Substitutions in a nanobody designed against YkuJ

The starting design is a 115-residue nanobody modelled against YkuJ from Lactobacillales. Its framework and CDR2 lie along a target strand, while all three CDRs meet the adjoining helix. Binding has not been measured, and every structure and outcome here is a computational prediction.

Target sequence: MTTSQLVGIIRRLEAMLEDTESEVQVRRFEKEGNERCVITYDAKPETFELLETSTQQVYQFDDVDLVAMEIFELLQD

Starting design: QLQLVESGGGLVQAGGSMRLSCAASRNIINYFMGWHRQAPGKQRELVAKIRDDHTMYADSVKGRFTISRDNTKNTVYLQMNSLKVEDTAVYYCAATSFDTLKTYWGQGTQVTVSS

Modelled complex:
Amino acid sequence: MTTSQLVGIIRRLEAMLEDTESEVQVRRFEKEGNERCVITYDAKPETFELLETSTQQVYQFDDVDLVAMEIFELLQD
Amino acid sequence: QLQLVESGGGLVQAGGSMRLSCAASRNIINYFMGWHRQAPGKQRELVAKIRDDHTMYADSVKGRFTISRDNTKNTVYLQMNSLKVEDTAVYYCAATSFDTLKTYWGQGTQVTVSS
Repeated sequence: MTTSQLVGIIRRLEAMLEDTESEVQVRRFEKEGNERCVITYDAKPETFELLETSTQQVYQFDDVDLVAMEIFELLQD
Repeated sequence: QLQLVESGGGLVQAGGSMRLSCAASRNIINYFMGWHRQAPGKQRELVAKIRDDHTMYADSVKGRFTISRDNTKNTVYLQMNSLKVEDTAVYYCAATSFDTLKTYWGQGTQVTVSS
């Protein structure tokens, strides 16, 4: 691997934080064409919501490192 | 290698409370610490994670479960209140190194919630 997967995830999340024009932003993360999770960012109250596709479990994060790590883990299996 | 040992599981009545502990073999400051669970016939699922003072919870346990840590004991806790039969599972402690991204797992502790 020539580029860190975790760094790529963090960059995508930080791009969501830098976009001040959108009310809500959505990003989908896939492995081999299979969606693993969907990230929704709400600028008020500055939270990420993660929907884990396989279990339909929903998680809320107020920390970019925590959500990035969870996305990374969901992409590894 | 980081070693994790869970304790505190057992049988509890619905509506009751239980606290799980996860003792780490070394300093946990550079790790994402968390609890996962696996009920019979289901996939293992994330329950809660903690990094420094930041926490996250599955929606199914938010408001009932609290993850915390004790830096002086290299220990992470899961306080489980208002337990439901659906909370019955083997609970696993997990630690993921921020630097290497490797995840270490404990042996698991059984939690059984009876009606």

Numbering is sequential along each chain and follows no antibody scheme. Binder L46, M56, A58 and D59 line the target strand around Y59. Binder F32 and L101 cover a hydrophobic patch that includes target L66, M69 and F72. Binder K49 forms salt bridges with target E70 and E73, and binder R51 with target D63 and D65. This design is the initial reference, the running best on which each trial is built and against which it is judged.

Trial 1 substitutes F to L at position 32, R to F at position 51, F to Y at position 98 and L to D at position 101. Predicted binding is weaker, and the binder cannot be placed reliably. Losing the arginine's salt bridges or bringing a carboxylate to target L6, M69 and F72 could each be responsible.

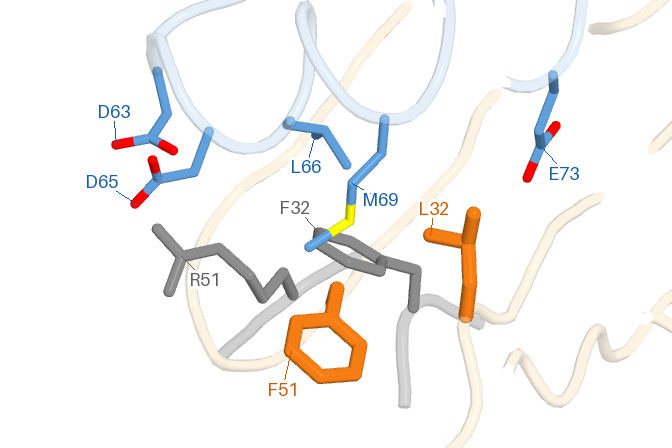
R to F at position 51 and F to L at position 32 near target D63, D65, L66 and M69, with old side chains gray, new ones orange and target residues blue. The close-ups each come from a single predicted structure, whose polar contacts are dashed; the text follows the consensus of the predictions, so the two can differ.

Trial 2 changes only R to D at position 51, and the design is predicted to bind worse. No dependable complex emerges. This CDR2 arginine pairs with target D63 and D65, so aspartate probably replaces attraction with repulsion.

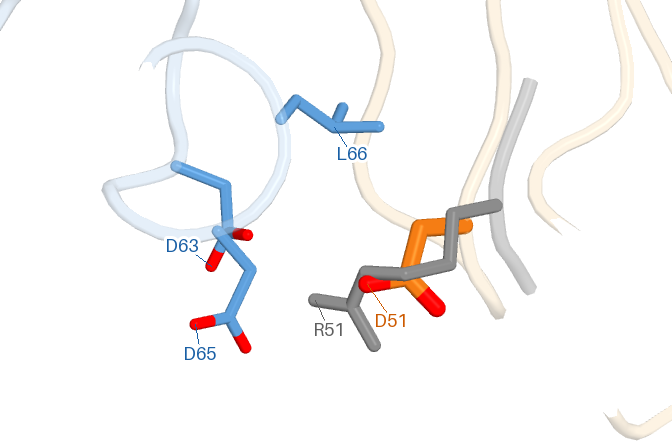
R to D at position 51, with target D63, D65 and L66.

In trial 3, F to I at position 98 leaves predicted affinity about the same. Neither side chain at this CDR3 site makes lasting contact with the target, and the starting design remains the reference.

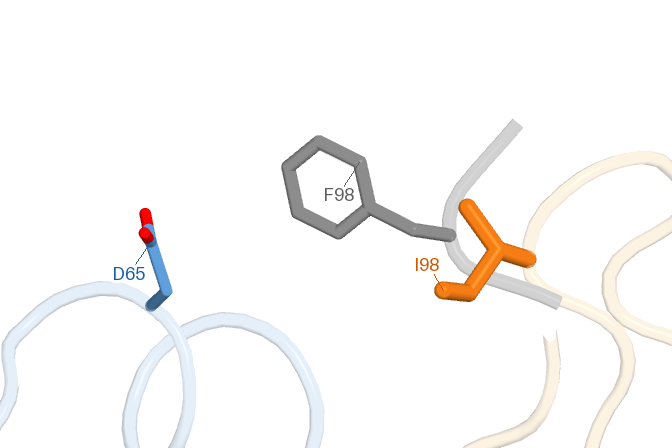
F to I at position 98, with target D65.

Trial 4 combines Y to F at position 31, F to Y at position 32, T to R at position 55 and Y to R at position 57. The modelled interface improves, and this design becomes the reference. Binder positions 55 and 57, previously in glancing contact, now form backbone-to-backbone hydrogen bonds with target D62 and Q60, respectively. In CDR1, F31 stays off the interface, while Y32 keeps target L66 and M69 but leaves D65. Closer backbone pairing may outweigh binder T96 losing target M69 and E73, although no substitution is isolated.

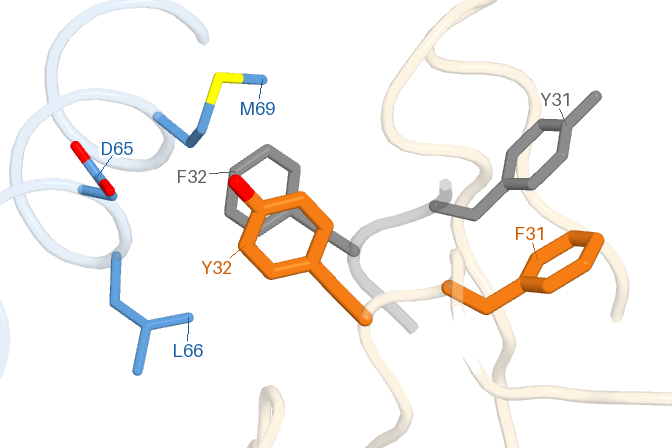
F to Y at position 32 and Y to F at position 31, with target D65, L66 and M69.

Trial 5 makes Y to N at position 32 and D to W at position 53. Predicted affinity is much lower, and the binder's placement becomes uncertain. Small, polar asparagine probably cannot replace a ring against target L66 and M69, and tryptophan may crowd the target loop at D62.

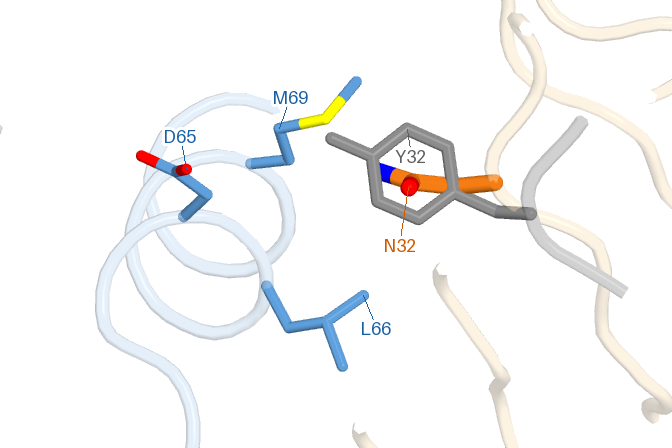
Y to N at position 32, with target D65, L66 and M69.

Trial 6 pairs D to S at position 53 with R to K at position 55. Predicted binding is essentially unchanged, so neither is kept. Serine gives up only a marginal contact with target D62. Lysine retains the positive charge and a backbone hydrogen bond to that residue, consistent with a conservative exchange.

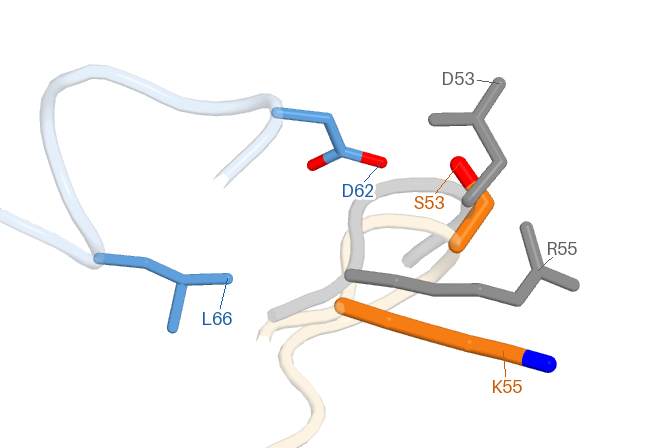
R to K at position 55 and D to S at position 53, with target D62 and L66.

With H to K at position 54 and L to Q at position 101, trial 7 is expected to be a weaker binder. Its geometry is unresolved. In the reference, binder H54 hydrogen-bonds to target D62 and rests against D63, while binder L101 covers target M69 and F72. Lysine may fit the loop less well, or glutamine may be too polar for the patch.

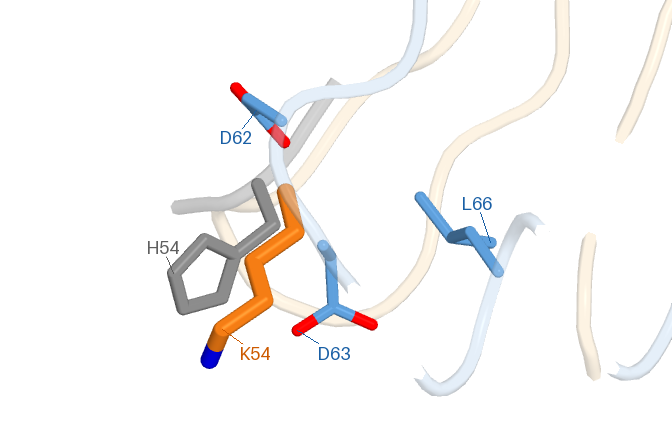
H to K at position 54, with target D62, D63 and L66.

Trial 8 makes a single substitution, M to T at position 56, and predicted binding is much stronger. Methionine lies against target Y59 and F61. Threonine keeps F61, reaches target L66 and hydrogen-bonds to the backbone of target Q60. Its hydroxyl and methyl groups appear to suit a site where exposed backbone borders hydrophobic side chains. Elsewhere, binder A58 and S60 engage target Q57, binder K49 replaces R51 against target L66, and binder R55 loses its bonds to target D62. This design becomes the reference.

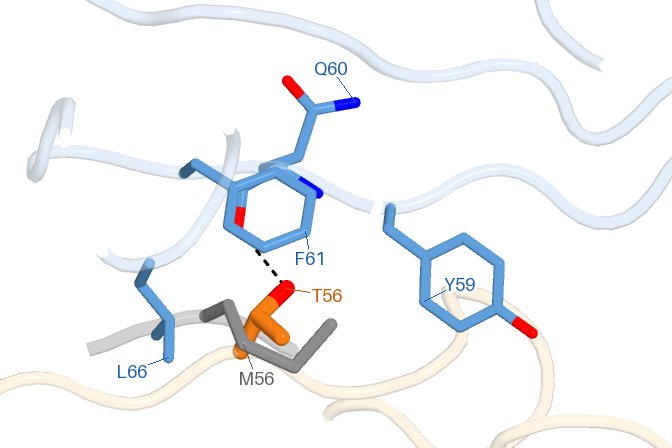
M to T at position 56, with target Y59, Q60, F61 and L66.

Trial 9 applies F to Y at position 31, Y to F at position 32, R to Y at position 51 and T to M at position 56. The modelled interface deteriorates sharply. Binder F32 keeps the tyrosine's contacts and Y51 settles against target L66, but M56 cannot supply threonine's hydrogen bond to target Q60. Binder A58 and S60 also release target Q57. This mirrors trial 8 and suggests position 56 as the main cause.

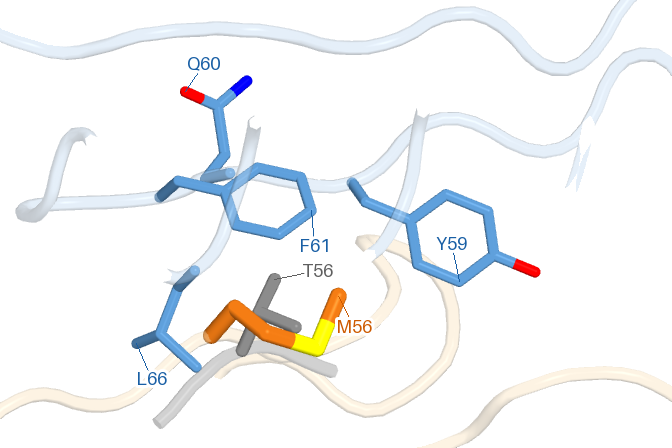
T to M at position 56, with target Y59, Q60, F61 and L66.

Trial 10 introduces Y to G at position 32, K to S at position 49, R to K at position 51 and T to R at position 96. Predicted affinity is lower. Binder K51 and R96 gain salt bridges to target D65 and E70, respectively. These apparently fail to repay the loss of the ring on target L66 and M69 and of the bridges from binder K49 to target E70 and E73.

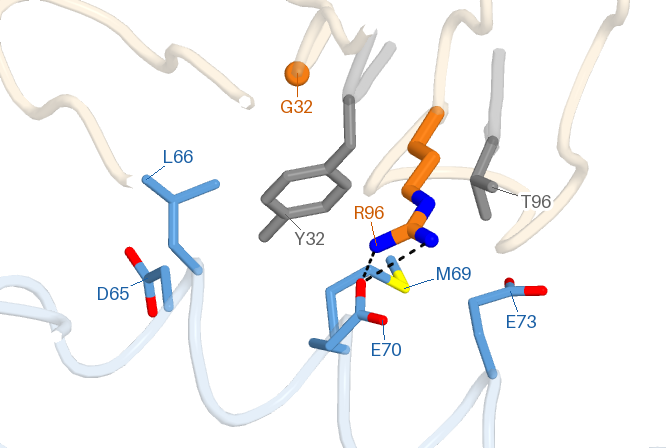
T to R at position 96 and Y to G at position 32, with target L66, M69, E70 and E73.

Trial 11, K to E at position 102, is predicted to bind about equally well and is not retained. Neither residue at this CDR3 position engages the target steadily, which probably explains why reversing the charge is tolerated.

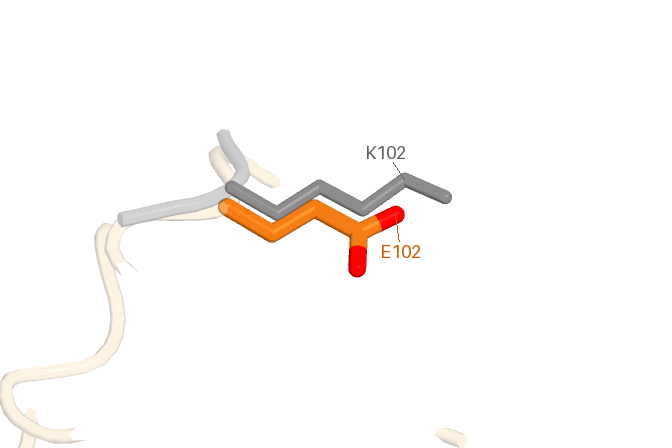
K to E at position 102, with no target residue close enough to draw.

Trial 12 combines R to H at position 51 with F to I at position 98. The design is predicted to bind better and becomes the reference. By now binder R51 only brushes target L66, as does histidine, and position 98 remains out of contact. Elsewhere, binder K49 gains packing against target E70, and binder D59 gains a hydrogen bond to target Q60. The neutral result of trial 3 points toward histidine, but that background differs, and the substituted residues' own contacts do not explain the gain.

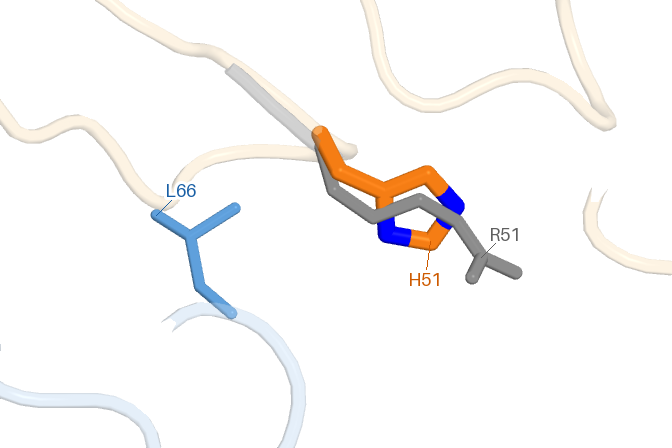
R to H at position 51, with target L66.

In trial 13, R to V at position 57 has little effect on predicted binding, and the reference stands. The arginine now only skims the target strand, and valine does much the same, suggesting that the charge is dispensable here.

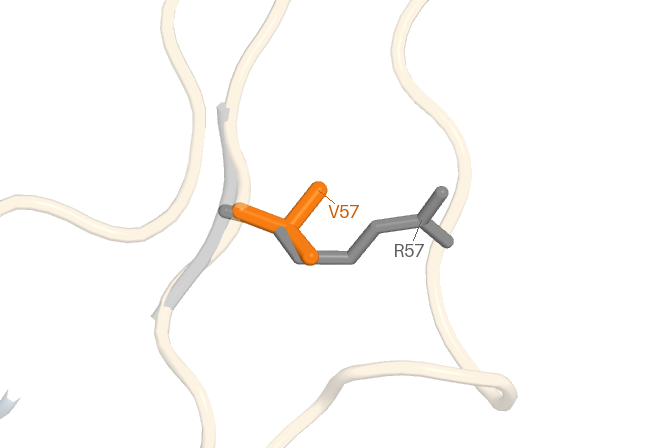
R to V at position 57, with no target residue near enough to appear.

Trial 14 makes Y to F at position 32 and R to Y at position 57. Predicted affinity holds about level, and neither is carried forward. Phenylalanine still covers target L66 and M69 and adds D65, while binder position 57 remains peripheral. The ring at position 32 seems to matter more than its hydroxyl.

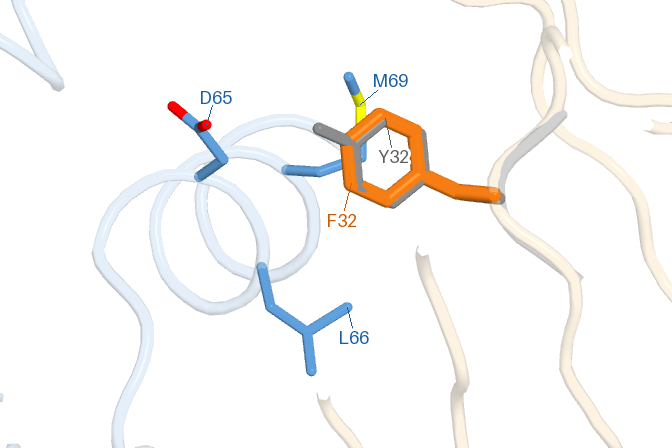
Y to F at position 32, with target D65, L66 and M69.

Trial 15 substitutes K to R at position 49, H to W at position 51, T to V at position 56 and A to N at position 58. The result is expected to be a much weaker binder, with no trustworthy placement. Valine resembles threonine in shape but lacks a hydroxyl for the backbone of target Q60, and the other, larger residues may crowd CDR2 against the target. These effects cannot be separated.

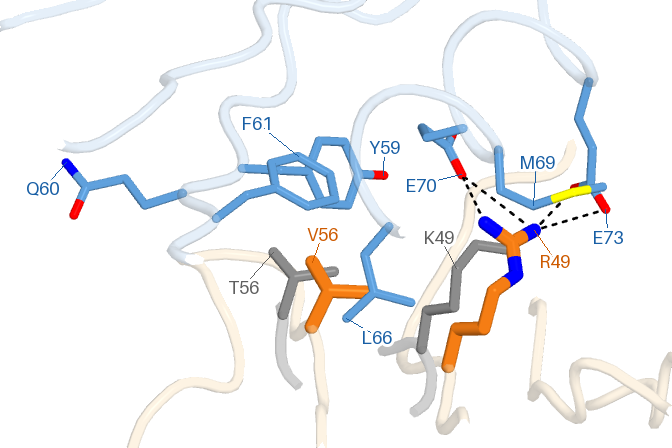
T to V at position 56 and K to R at position 49, with target Q60, F61, L66, E70 and E73.

Trial 16 brings Y to L at position 32, R to L at position 55, A to S at position 58 and T to F at position 96. Predicted binding is much weaker. Binder L32 keeps target L66 and M69, and binder S58 hydrogen-bonds to target Q57. Binder F96 exchanges threonine's hydrogen bond to target E73, present again in this reference, for packing along the helix. Its bulk may shift the interface, since binder L46 and K49 lose packing against target E70 and binder D59 loses its bond to target Q60, but the cause is uncertain.

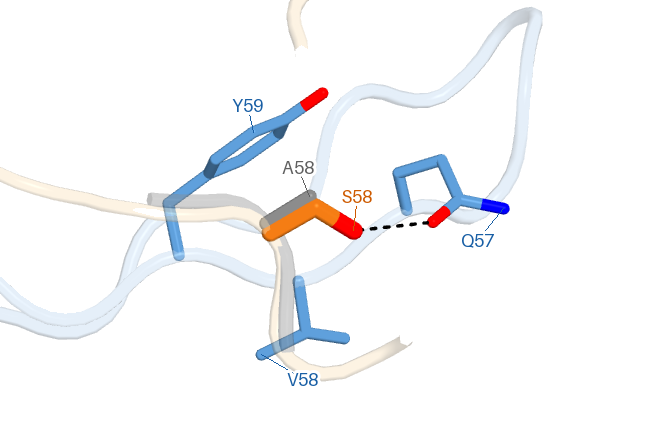
A to S at position 58, with target Q57, V58 and Y59.

Trial 17 applies F to Y at position 31, Y to F at position 32, R to T at position 55 and T to M at position 56. The design is predicted to bind far worse. Positions 31 and 55 make little or no contact either way, and binder F32 still covers the helix. As in trial 9, position 56 loses target Q60 and L66, again implicating the methionine. Binder H54 also loses its hydrogen bond to target D62.

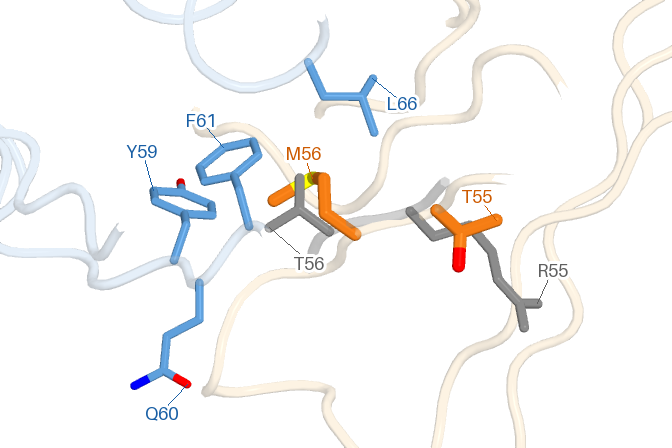
T to M at position 56 and R to T at position 55, with target Y59, Q60, F61 and L66.

The best design overall is that of trial 12, which has a confidently modelled interface and much higher predicted affinity than the start. It carries F31, Y32, R55 and R57 from trial 4, T56 from trial 8, and H51 and I98 from trial 12.

Final design: QLQLVESGGGLVQAGGSMRLSCAASRNIINFYMGWHRQAPGKQRELVAKIHDDHRTRADSVKGRFTISRDNTKNTVYLQMNSLKVEDTAVYYCAATSIDTLKTYWGQGTQVTVSS

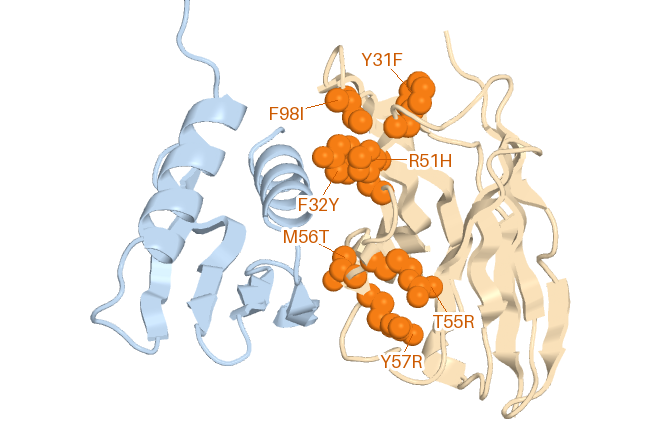
The whole final complex, with the target pale blue, the binder pale orange and side chains that differ from the start as orange spheres.

Against YkuJ, the predictions favor a binder that hydrogen-bonds along the target strand from Q57 to F61 and covers the neighboring helix. The clearest preference is threonine at binder position 56, which serves both the strand backbone and the hydrophobic residues beside it. Binder E45, L46, A58, D59 and S60 extend the strand contact, and H54 holds the target loop at D62. Evidence from combined substitutions supports an aromatic residue at position 32 and leucine at 101 for the hydrophobic patch, with lysine at 49 and a small hydrogen-bonding residue at 96 for the helix glutamates. Binder positions 57, 98 and 102 appear more tolerant. The predictions disfavor aspartate at 51 and methionine at 56 and, less certainly, glycine or asparagine at 32, polar residues at 101 and added bulk at 96.